# Nanobody variants against the RimM PRC barrel domain

The target, the PRC barrel domain of ribosome maturation factor RimM from Solibacter usitatus: EGEYFESDLIGCEVVDRQSGQSLGKVSAWDDGGGSGLLVVGDLLIPFARAICVEINPAAKRITVELPEGL

The starting binder, a nanobody: QVQLVESGGGLVQAGGSLRLSCAASGFTVSDYAMGWYRQAPGKQRELVAAINSDAVTYYGDSVKGRFTISRGNAKNTVYLQMNSLSVEDTAVYYCARWLSPLVFYRSGGGVAYWGQGTQVTVSS

A model of the two together, with the target as the first chain:
Amino acid sequence: EGEYFESDLIGCEVVDRQSGQSLGKVSAWDDGGGSGLLVVGDLLIPFARAICVEINPAAKRITVELPEGL
Amino acid sequence: QVQLVESGGGLVQAGGSLRLSCAASGFTVSDYAMGWYRQAPGKQRELVAAINSDAVTYYGDSVKGRFTISRGNAKNTVYLQMNSLSVEDTAVYYCARWLSPLVFYRSGGGVAYWGQGTQVTVSS
Repeated sequence: EGEYFESDLIGCEVVDRQSGQSLGKVSAWDDGGGSGLLVVGDLLIPFARAICVEINPAAKRITVELPEGL
Repeated sequence: QVQLVESGGGLVQAGGSLRLSCAASGFTVSDYAMGWYRQAPGKQRELVAAINSDAVTYYGDSVKGRFTISRGNAKNTVYLQMNSLSVEDTAVYYCARWLSPLVFYRSGGGVAYWGQGTQVTVSS
């Protein structure tokens, strides 16, 4: 039982928390060998709570916080 | 100085296996996202496999189930085990380190360092 279905995540805007910059919209899900990856344009972003700090499918928004890696 | 040195390429018959190694210096492989790209003649470089600092992996659709990325932290080396090779796997394979410890790019954006490449040739 995950908190979210993959279909609920597709179409969400992904925003970098630190800069406020939109990284694009989730176009697909990759199973990533278990934990899952959000496909956002050319980016593959791990779907992990340490990275996806706010997940709001109703608002179509996911906020990410990437340690030192922009 | 950051360096990535690939080895393990060569000529192999279809259905065979190869193991590529990427020996890293100047940084610790487990602190960064690391991966393998390949480029066949006349094609764009494509992401084949990746592993990030949290051990999250990615595989391109054409290699899922056949290729495995791993790392040997004691040797500061990233490996690509390639099984069930076919002629479509013929390419130069490049080791890459991303700027990010966690995030991958499919097209090579965000790669900070590339190796020089190792040729893999699969004969029928």

Numbering is sequential along each chain, not by an antibody scheme. The binder's CDR3 loop pairs backbone to backbone with target Asp42 and Leu44, beside a nonpolar surface that includes Leu43, Ile51 and Leu66. CDR2 meets target Asp30 and Leu37.

All structures and outcomes here are computed predictions, untested by experiment. Each variant is compared with the parent sequence, the best so far, and its edits carry forward only if it ranks higher.

## 1. V56I, Y105H, V111K

Binder Val56 touches target Leu37, Tyr105 touches target Asp42 and Leu43, and Val111 has no stable contact. What happens to binding with V56I, Y105H and V111K?

Predicted binding improves, and this becomes the parent sequence. Ile56 moves onto target Pro46, His105 keeps only Leu43, and Lys111 stays free. Binder Val103 gains target Leu70. Better nonpolar packing may explain the gain.

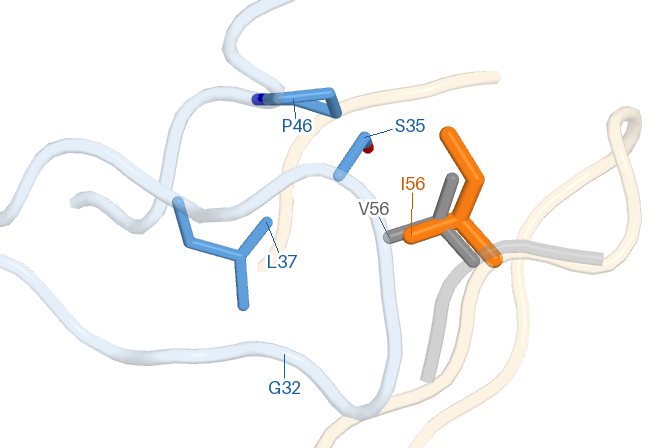
V56I, with the old side chain grey, the new orange, and target Ser35, Leu37 and Pro46 blue. Here and below, any dashes link polar atoms that lie close in one sampled model; the text counts only contacts that most of the models share.

## 2. D54L, G109D

Binder Asp54 has no lasting partner, while Gly109's backbone hydrogen-bonds to target Asp42. Is complex formation favoured or disfavoured by D54L and G109D?

Strongly favoured in the prediction, so both are kept. Leu54 rests against target Ile51, and Asp109 only grazes Asp42. Replacing a charge beside nonpolar Ile51 plausibly helps, though neither edit is tested alone.

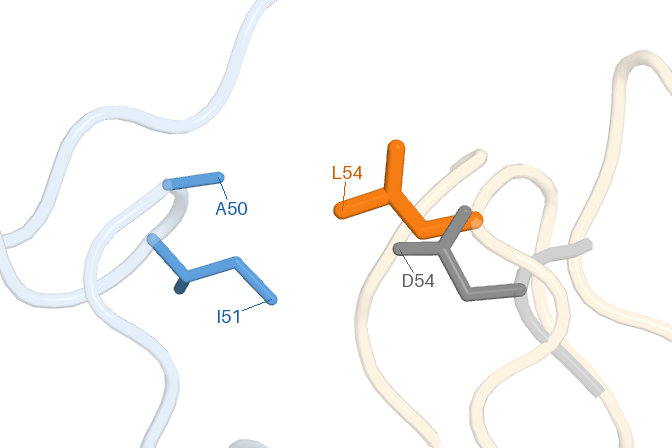
D54L beside target Ala50 and Ile51.

## 3. N52G, Y58Q, D109H

Binder Asn52 grazes target Pro46 and Ile51, Tyr58 covers target Gly32, Leu37 and Leu44, and Asp109 skims target Asp42. True or false: N52G, Y58Q and D109H strengthen binding?

False; predicted binding is much weaker. No reliable complex emerges, perhaps partly because glutamine cannot replace the broad tyrosine ring.

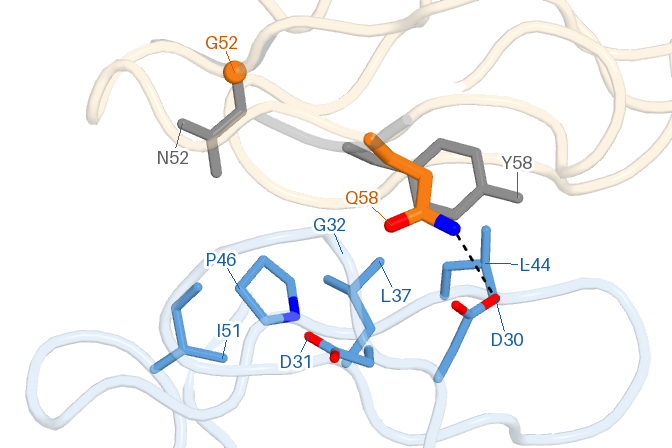
Y58Q and N52G near target Leu37, Leu44, Pro46 and Ile51.

## 4. N52V, Y59N, L102Y

Binder Asn52 skims target Pro46 and Ile51, Tyr59 shares a backbone hydrogen bond with target Gly32, and Leu102 touches target Ile51 and Pro67. Do N52V, Y59N and L102Y make a better or worse binder?

A far worse one, as modelled. Val52 touches Pro46 and Tyr102 keeps leucine's partners, but Asn59 loses the Gly32 bond, suggesting that CDR2 shifts.

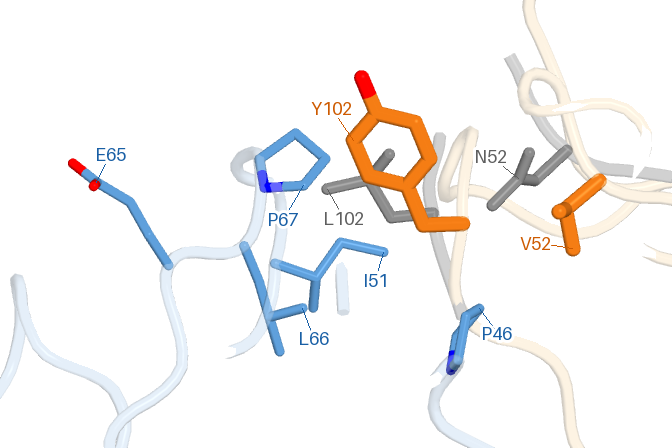
L102Y and N52V near target Pro46, Ile51 and Pro67.

## 5. N52T, I56Q, Y59R

Binder Asn52 lies near target Pro46, Ile56 rests on it, and Tyr59 bonds to target Gly32 through the backbone. How does binding respond to N52T, I56Q and Y59R?

It is predicted to deteriorate sharply. The binder cannot be placed reliably, so a poor fit of polar glutamine against Pro46 is only a guess.

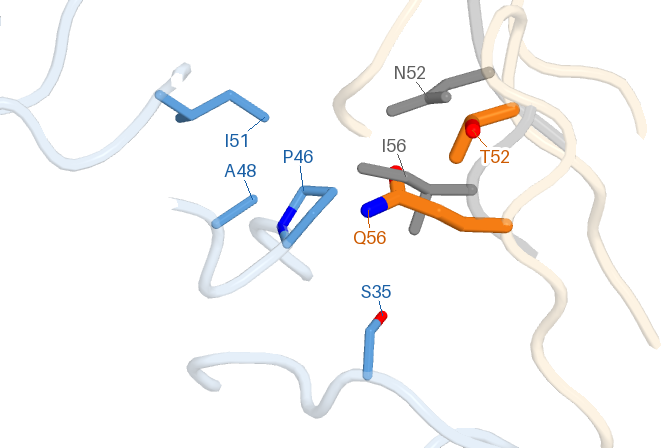
I56Q and N52T near target Ser35, Pro46 and Ile51.

## 6. G108A, G110A

Binder Gly108 brushes target Asp42, and Gly110 has no stable contact. Do G108A and G110A favour or disfavour the complex?

They favour it in the model and join the parent sequence. Neither alanine holds the target, but binder Ser100 gains a hydrogen bond to target Gly69's backbone, and Phe104 reaches target Pro46. Binder Ser107 trades hydrogen bonds to Asp42 for packing. Alanine, less flexible than glycine, may steady the loop.

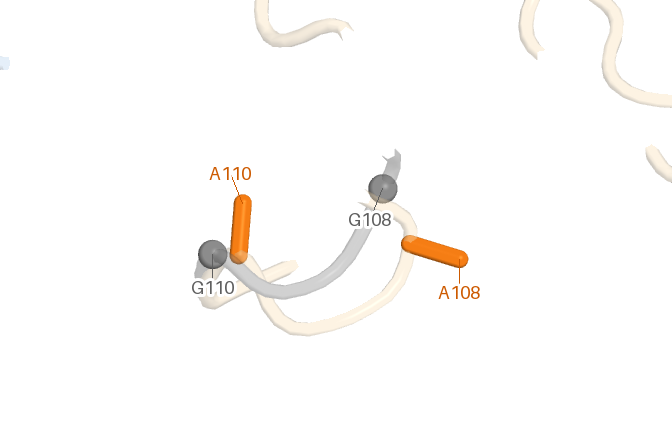
G108A and G110A on the binder.

## 7. L54Y, F104I

Binder Leu54 touches target Ile51, and Phe104 spans target Leu37, Leu44 and Pro46. True or false: L54Y and F104I tighten binding?

False; computed binding weakens. Tyr54 merely skims target Ala50 and Ile51. Ile104 keeps its backbone bond to Leu44 but loses Pro46. Both replacements seem to fit less closely.

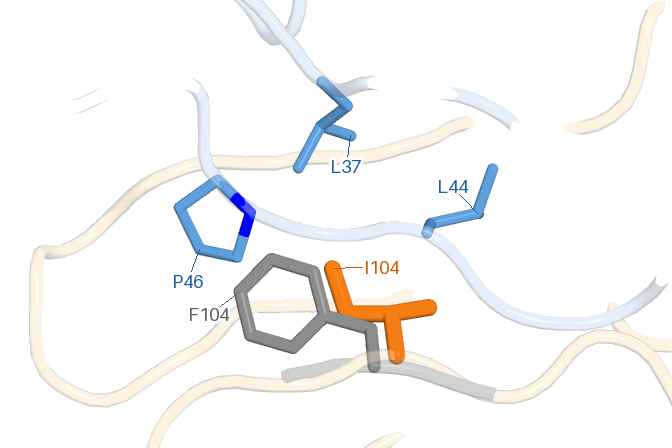
F104I against target Leu37, Leu44 and Pro46.

## 8. Y32H, H105R

Binder Tyr32, in CDR1, brushes target Glu68, and His105 rests on target Leu43. Is the binder better or worse with Y32H and H105R?

Much worse, by prediction. His32 has no stable contact, while Arg105 adds a salt bridge to target Asp42. The binder's Ser100 and Phe104 lose their links to target Gly69 and Pro46, which may outweigh it.

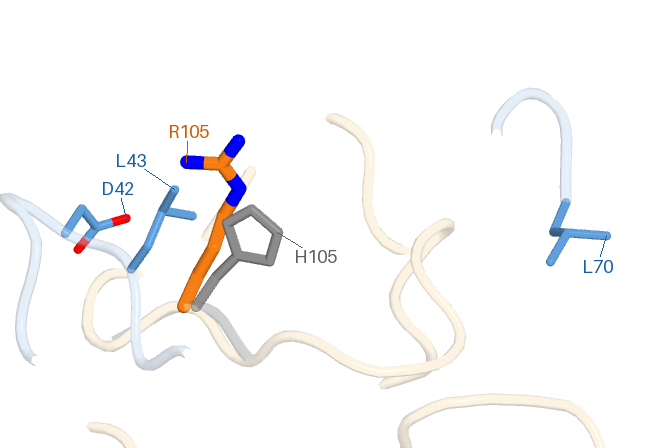
H105R near target Asp42, Leu43 and Leu70.

## 9. Y59R, V103D, S107R

Binder Tyr59 bonds to target Gly32, Val103 nestles among target Ile45, Leu66 and Leu70, and Ser107 touches target Asp42. What do Y59R, V103D and S107R do to binding?

Predicted binding falls steeply, with no dependable structure. Burying aspartate's charge among nonpolar side chains is a likely cost.

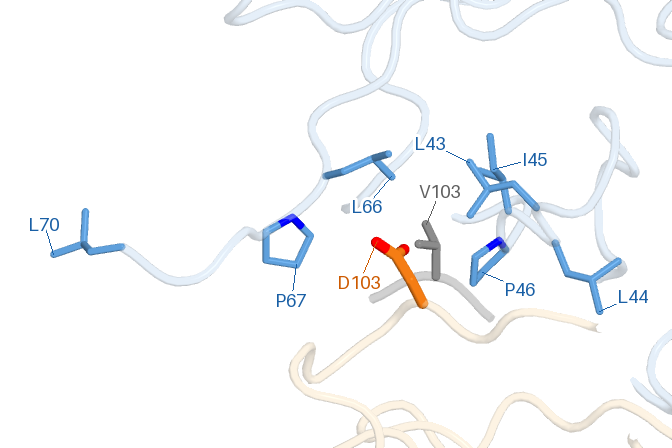
V103D among target Ile45, Leu66 and Leu70.

## 10. Y58E, L99R, H105Y

Binder Tyr58 covers target Asp30, Leu37 and Leu44, Leu99 grazes target Glu68 and Leu70, and His105 touches target Leu43. Is the complex favoured by Y58E, L99R and H105Y?

It is strongly disfavoured in the model. Arg99 touches Leu70 and Tyr105 keeps Leu43. Glu58 contacts target Gly32 and Leu37 but leaves Leu44. An acid probably suits this leucine patch near Asp30 poorly.

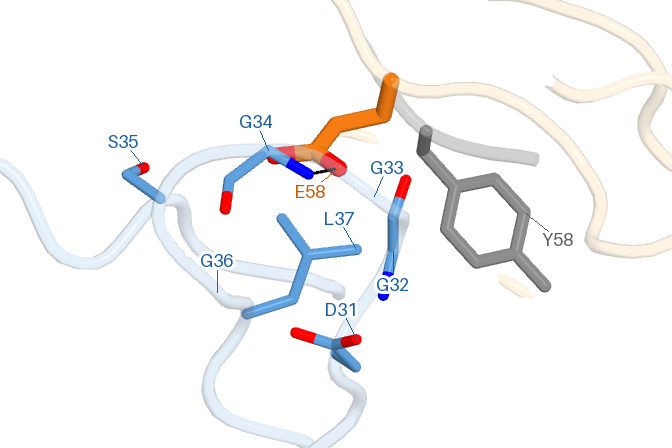
Y58E near target Asp31, Gly32 and Leu37.

## 11. Y58S, L102W

Binder Tyr58 lies across target Asp30, Leu37 and Leu44, and Leu102 meets target Ile51 and Leu66. True or false: Y58S and L102W strengthen binding?

False; modelled binding is far weaker. Ser58 hydrogen-bonds to Asp30 but leaves the leucines. Trp102 adds target Pro67, while binder Leu54 loses Ile51. The new contacts apparently cannot repay the lost packing.

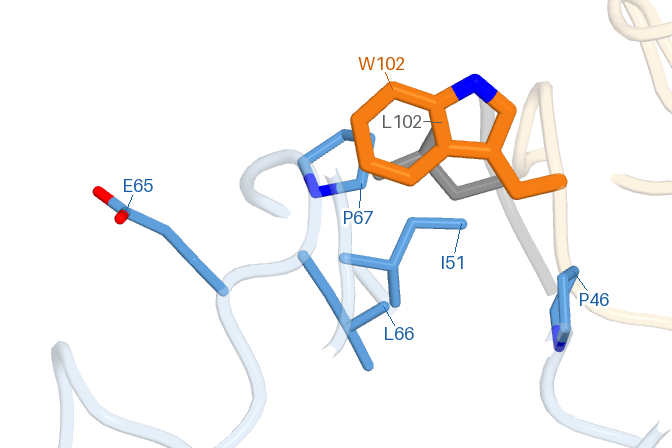
L102W near target Ile51, Leu66 and Pro67.

## 12. H105V, R106I

Binder His105 touches target Leu43, while Arg106 lies along target Asp42 and Leu44 and hydrogen-bonds to target Gly41's backbone. Do H105V and R106I improve or worsen the binder?

They are predicted to worsen it. Val105 shifts to Asp42. Ile106 preserves the backbone pairing, but its side chain cannot bond to Gly41, which may contribute.

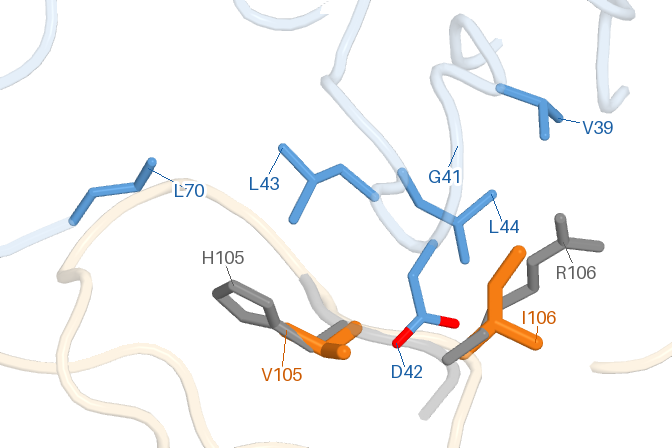
R106I and H105V along target Gly41, Asp42, Leu43 and Leu44.

## 13. V103G, S107K

Binder Val103 sits among target Ile45, Leu66 and Leu70, and Ser107 meets target Asp42. What happens to binding with V103G and S107K?

It is expected to deteriorate greatly, and no trustworthy complex appears. Glycine presumably leaves the nonpolar pocket empty.

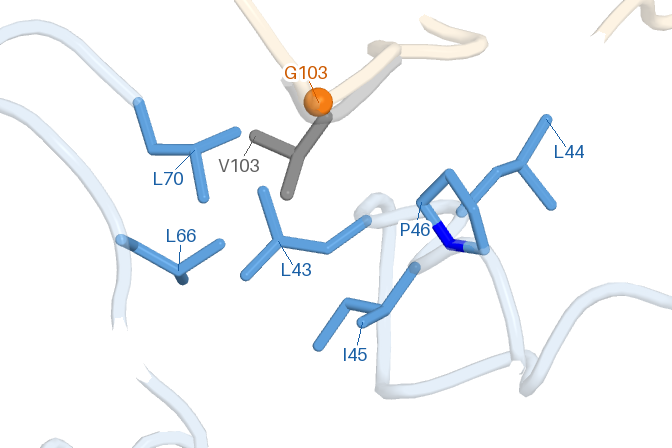
V103G near target Ile45, Leu66 and Leu70.

## 14. S107R, K111A

Binder Ser107 touches target Asp42, while Lys111 has no lasting partner. Is complex formation favoured or disfavoured by S107R and K111A?

Disfavoured, as computed. Arg107 gains a salt bridge to Asp42 and Ala111 stays free, so the contacts do not explain the decline.

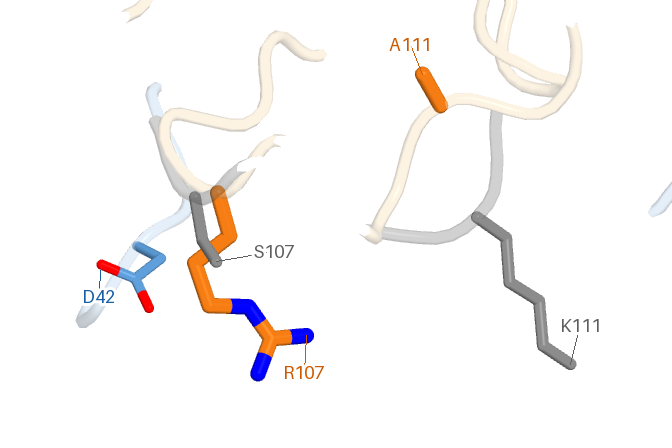
S107R and K111A with target Asp42.

## 15. L102M, V103T

Binder Leu102 contacts target Ile51 and Leu66, and Val103 contacts target Ile45, Leu66 and Leu70. True or false: L102M and V103T improve binding?

False; predicted binding weakens greatly. Met102 swaps Leu66 for target Pro67, and Thr103 loses Leu70. Threonine resembles valine in shape, but its hydroxyl may be costly to bury.

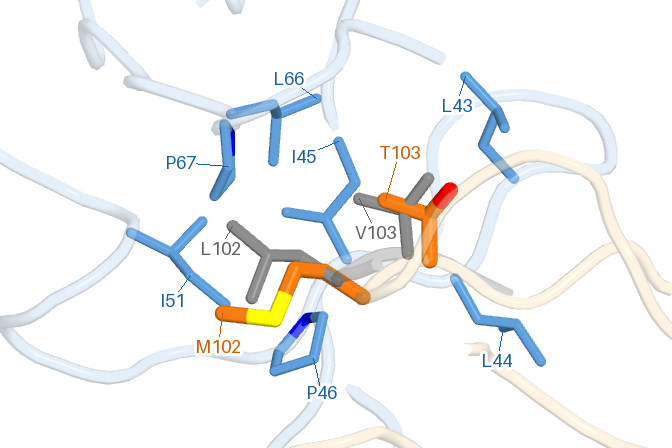
V103T and L102M near target Ile45, Ile51, Leu66 and Pro67.

## 16. N52D, Y58T, S107Q

Binder Asn52 brushes target Pro46 and Ile51, Tyr58 covers target Asp30, Leu37 and Leu44, and Ser107 meets target Asp42. Do N52D, Y58T and S107Q give a better or worse binder?

A much worse one is predicted, without a reliable structure. Losing the tyrosine ring is again a possible cause.

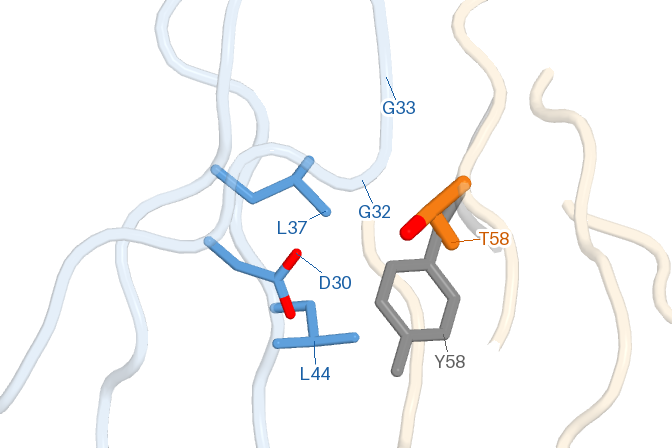
Y58T near target Asp30, Leu37 and Leu44.

## 17. S100R, P101N, S107R

Binder Ser100 bonds to target Gly69 and touches Leu70, Pro101 skims target Glu68, and Ser107 meets target Asp42. How does binding change with S100R, P101N and S107R?

Modelled binding drops sharply. Arg107 forms a salt bridge with Asp42, but Asn101 only grazes target Pro67, and Arg100 trades serine's contacts for glancing ones. Arginine may be too large at position 100.

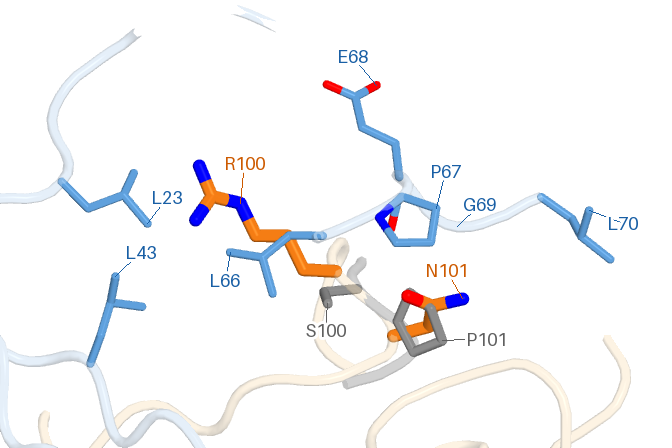
S100R and P101N near target Pro67, Glu68, Gly69 and Leu70.

## 18. I56E, L102I

Binder Ile56 rests on target Pro46, and Leu102 on target Ile51 and Leu66. Do I56E and L102I favour or disfavour the complex?

They disfavour it in the prediction. Glu56 keeps Pro46 and hydrogen-bonds to target Ser35. Ile102 moves from Leu66 to Pro46, which binder Phe104 loses, possibly loosening the central packing.

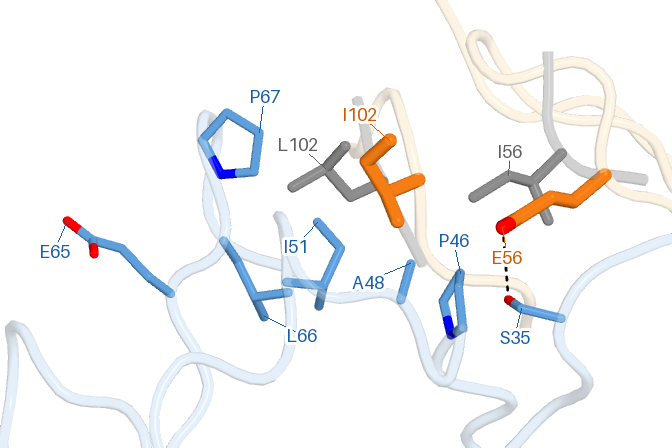
L102I and I56E near target Ser35, Pro46, Ile51 and Leu66.

## 19. V103W, H105N

Binder Val103 fits against target Ile45, Leu66 and Leu70, and His105 against target Leu43. True or false: V103W and H105N strengthen binding?

False; computed binding is far weaker. Asn105 keeps Leu43, and Trp103 reaches as far as target Leu23 and Val64, but binder Leu54 and Ser100 lose their contacts. The bulky ring probably pushes the loops out of place.

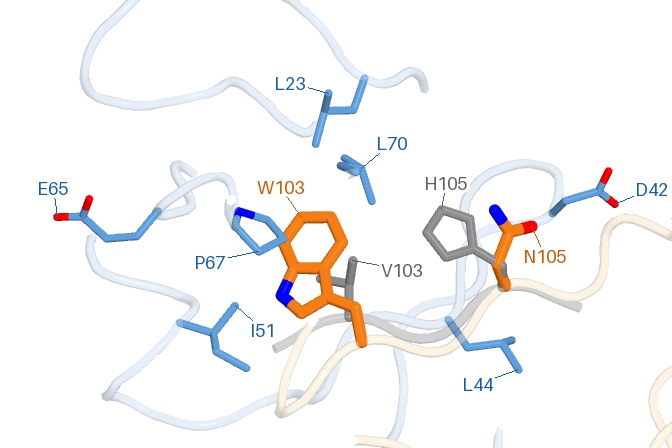
V103W and H105N near target Leu23, Asp42, Ile51 and Leu70.

## What does this target want from a binder?

Variant 6 ranks best, with predicted binding far better than the start. It carries D54L, V56I, Y105H, G108A, G109D, G110A and V111K.

Its sequence: QVQLVESGGGLVQAGGSLRLSCAASGFTVSDYAMGWYRQAPGKQRELVAAINSLAITYYGDSVKGRFTISRGNAKNTVYLQMNSLSVEDTAVYYCARWLSPLVFHRSADAKAYWGQGTQVTVSS

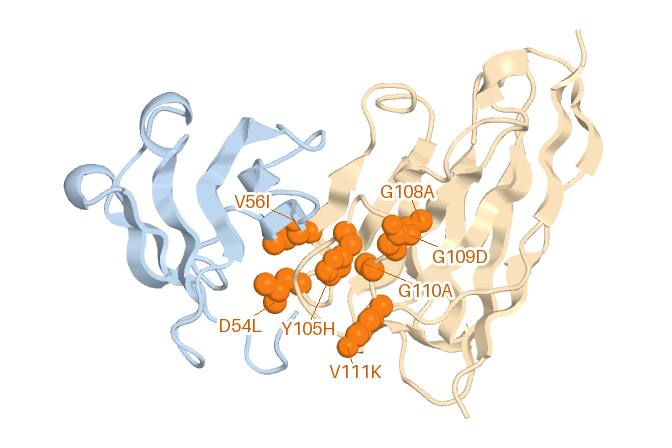
The final complex, with the target pale blue, the binder pale orange and the changed side chains as orange spheres.

Because the edits come in groups, preferences at single positions are inferences. The predictions favour a CDR3 whose Phe104 and Arg106 pair with the backbone of target Leu44 and Asp42, while Leu102 and a compact, nonpolar Val103 cover the surface around target Leu66. They also favour a small hydrogen-bonding Ser100 and alanines at binder positions 108 and 110.

In CDR2, they favour nonpolar Leu54 and Ile56 against target Ile51 and Pro46, the Tyr58 ring over target Leu37 and Leu44, and Tyr59 with its backbone bond to target Gly32.

They disfavour variants that remove the ring at binder position 58, replace Leu102, or make position 103 polar, tiny or bulky. No variant that adds a salt bridge to target Asp42 improves, so preserving the nonpolar fit appears to matter more than pairing that charge.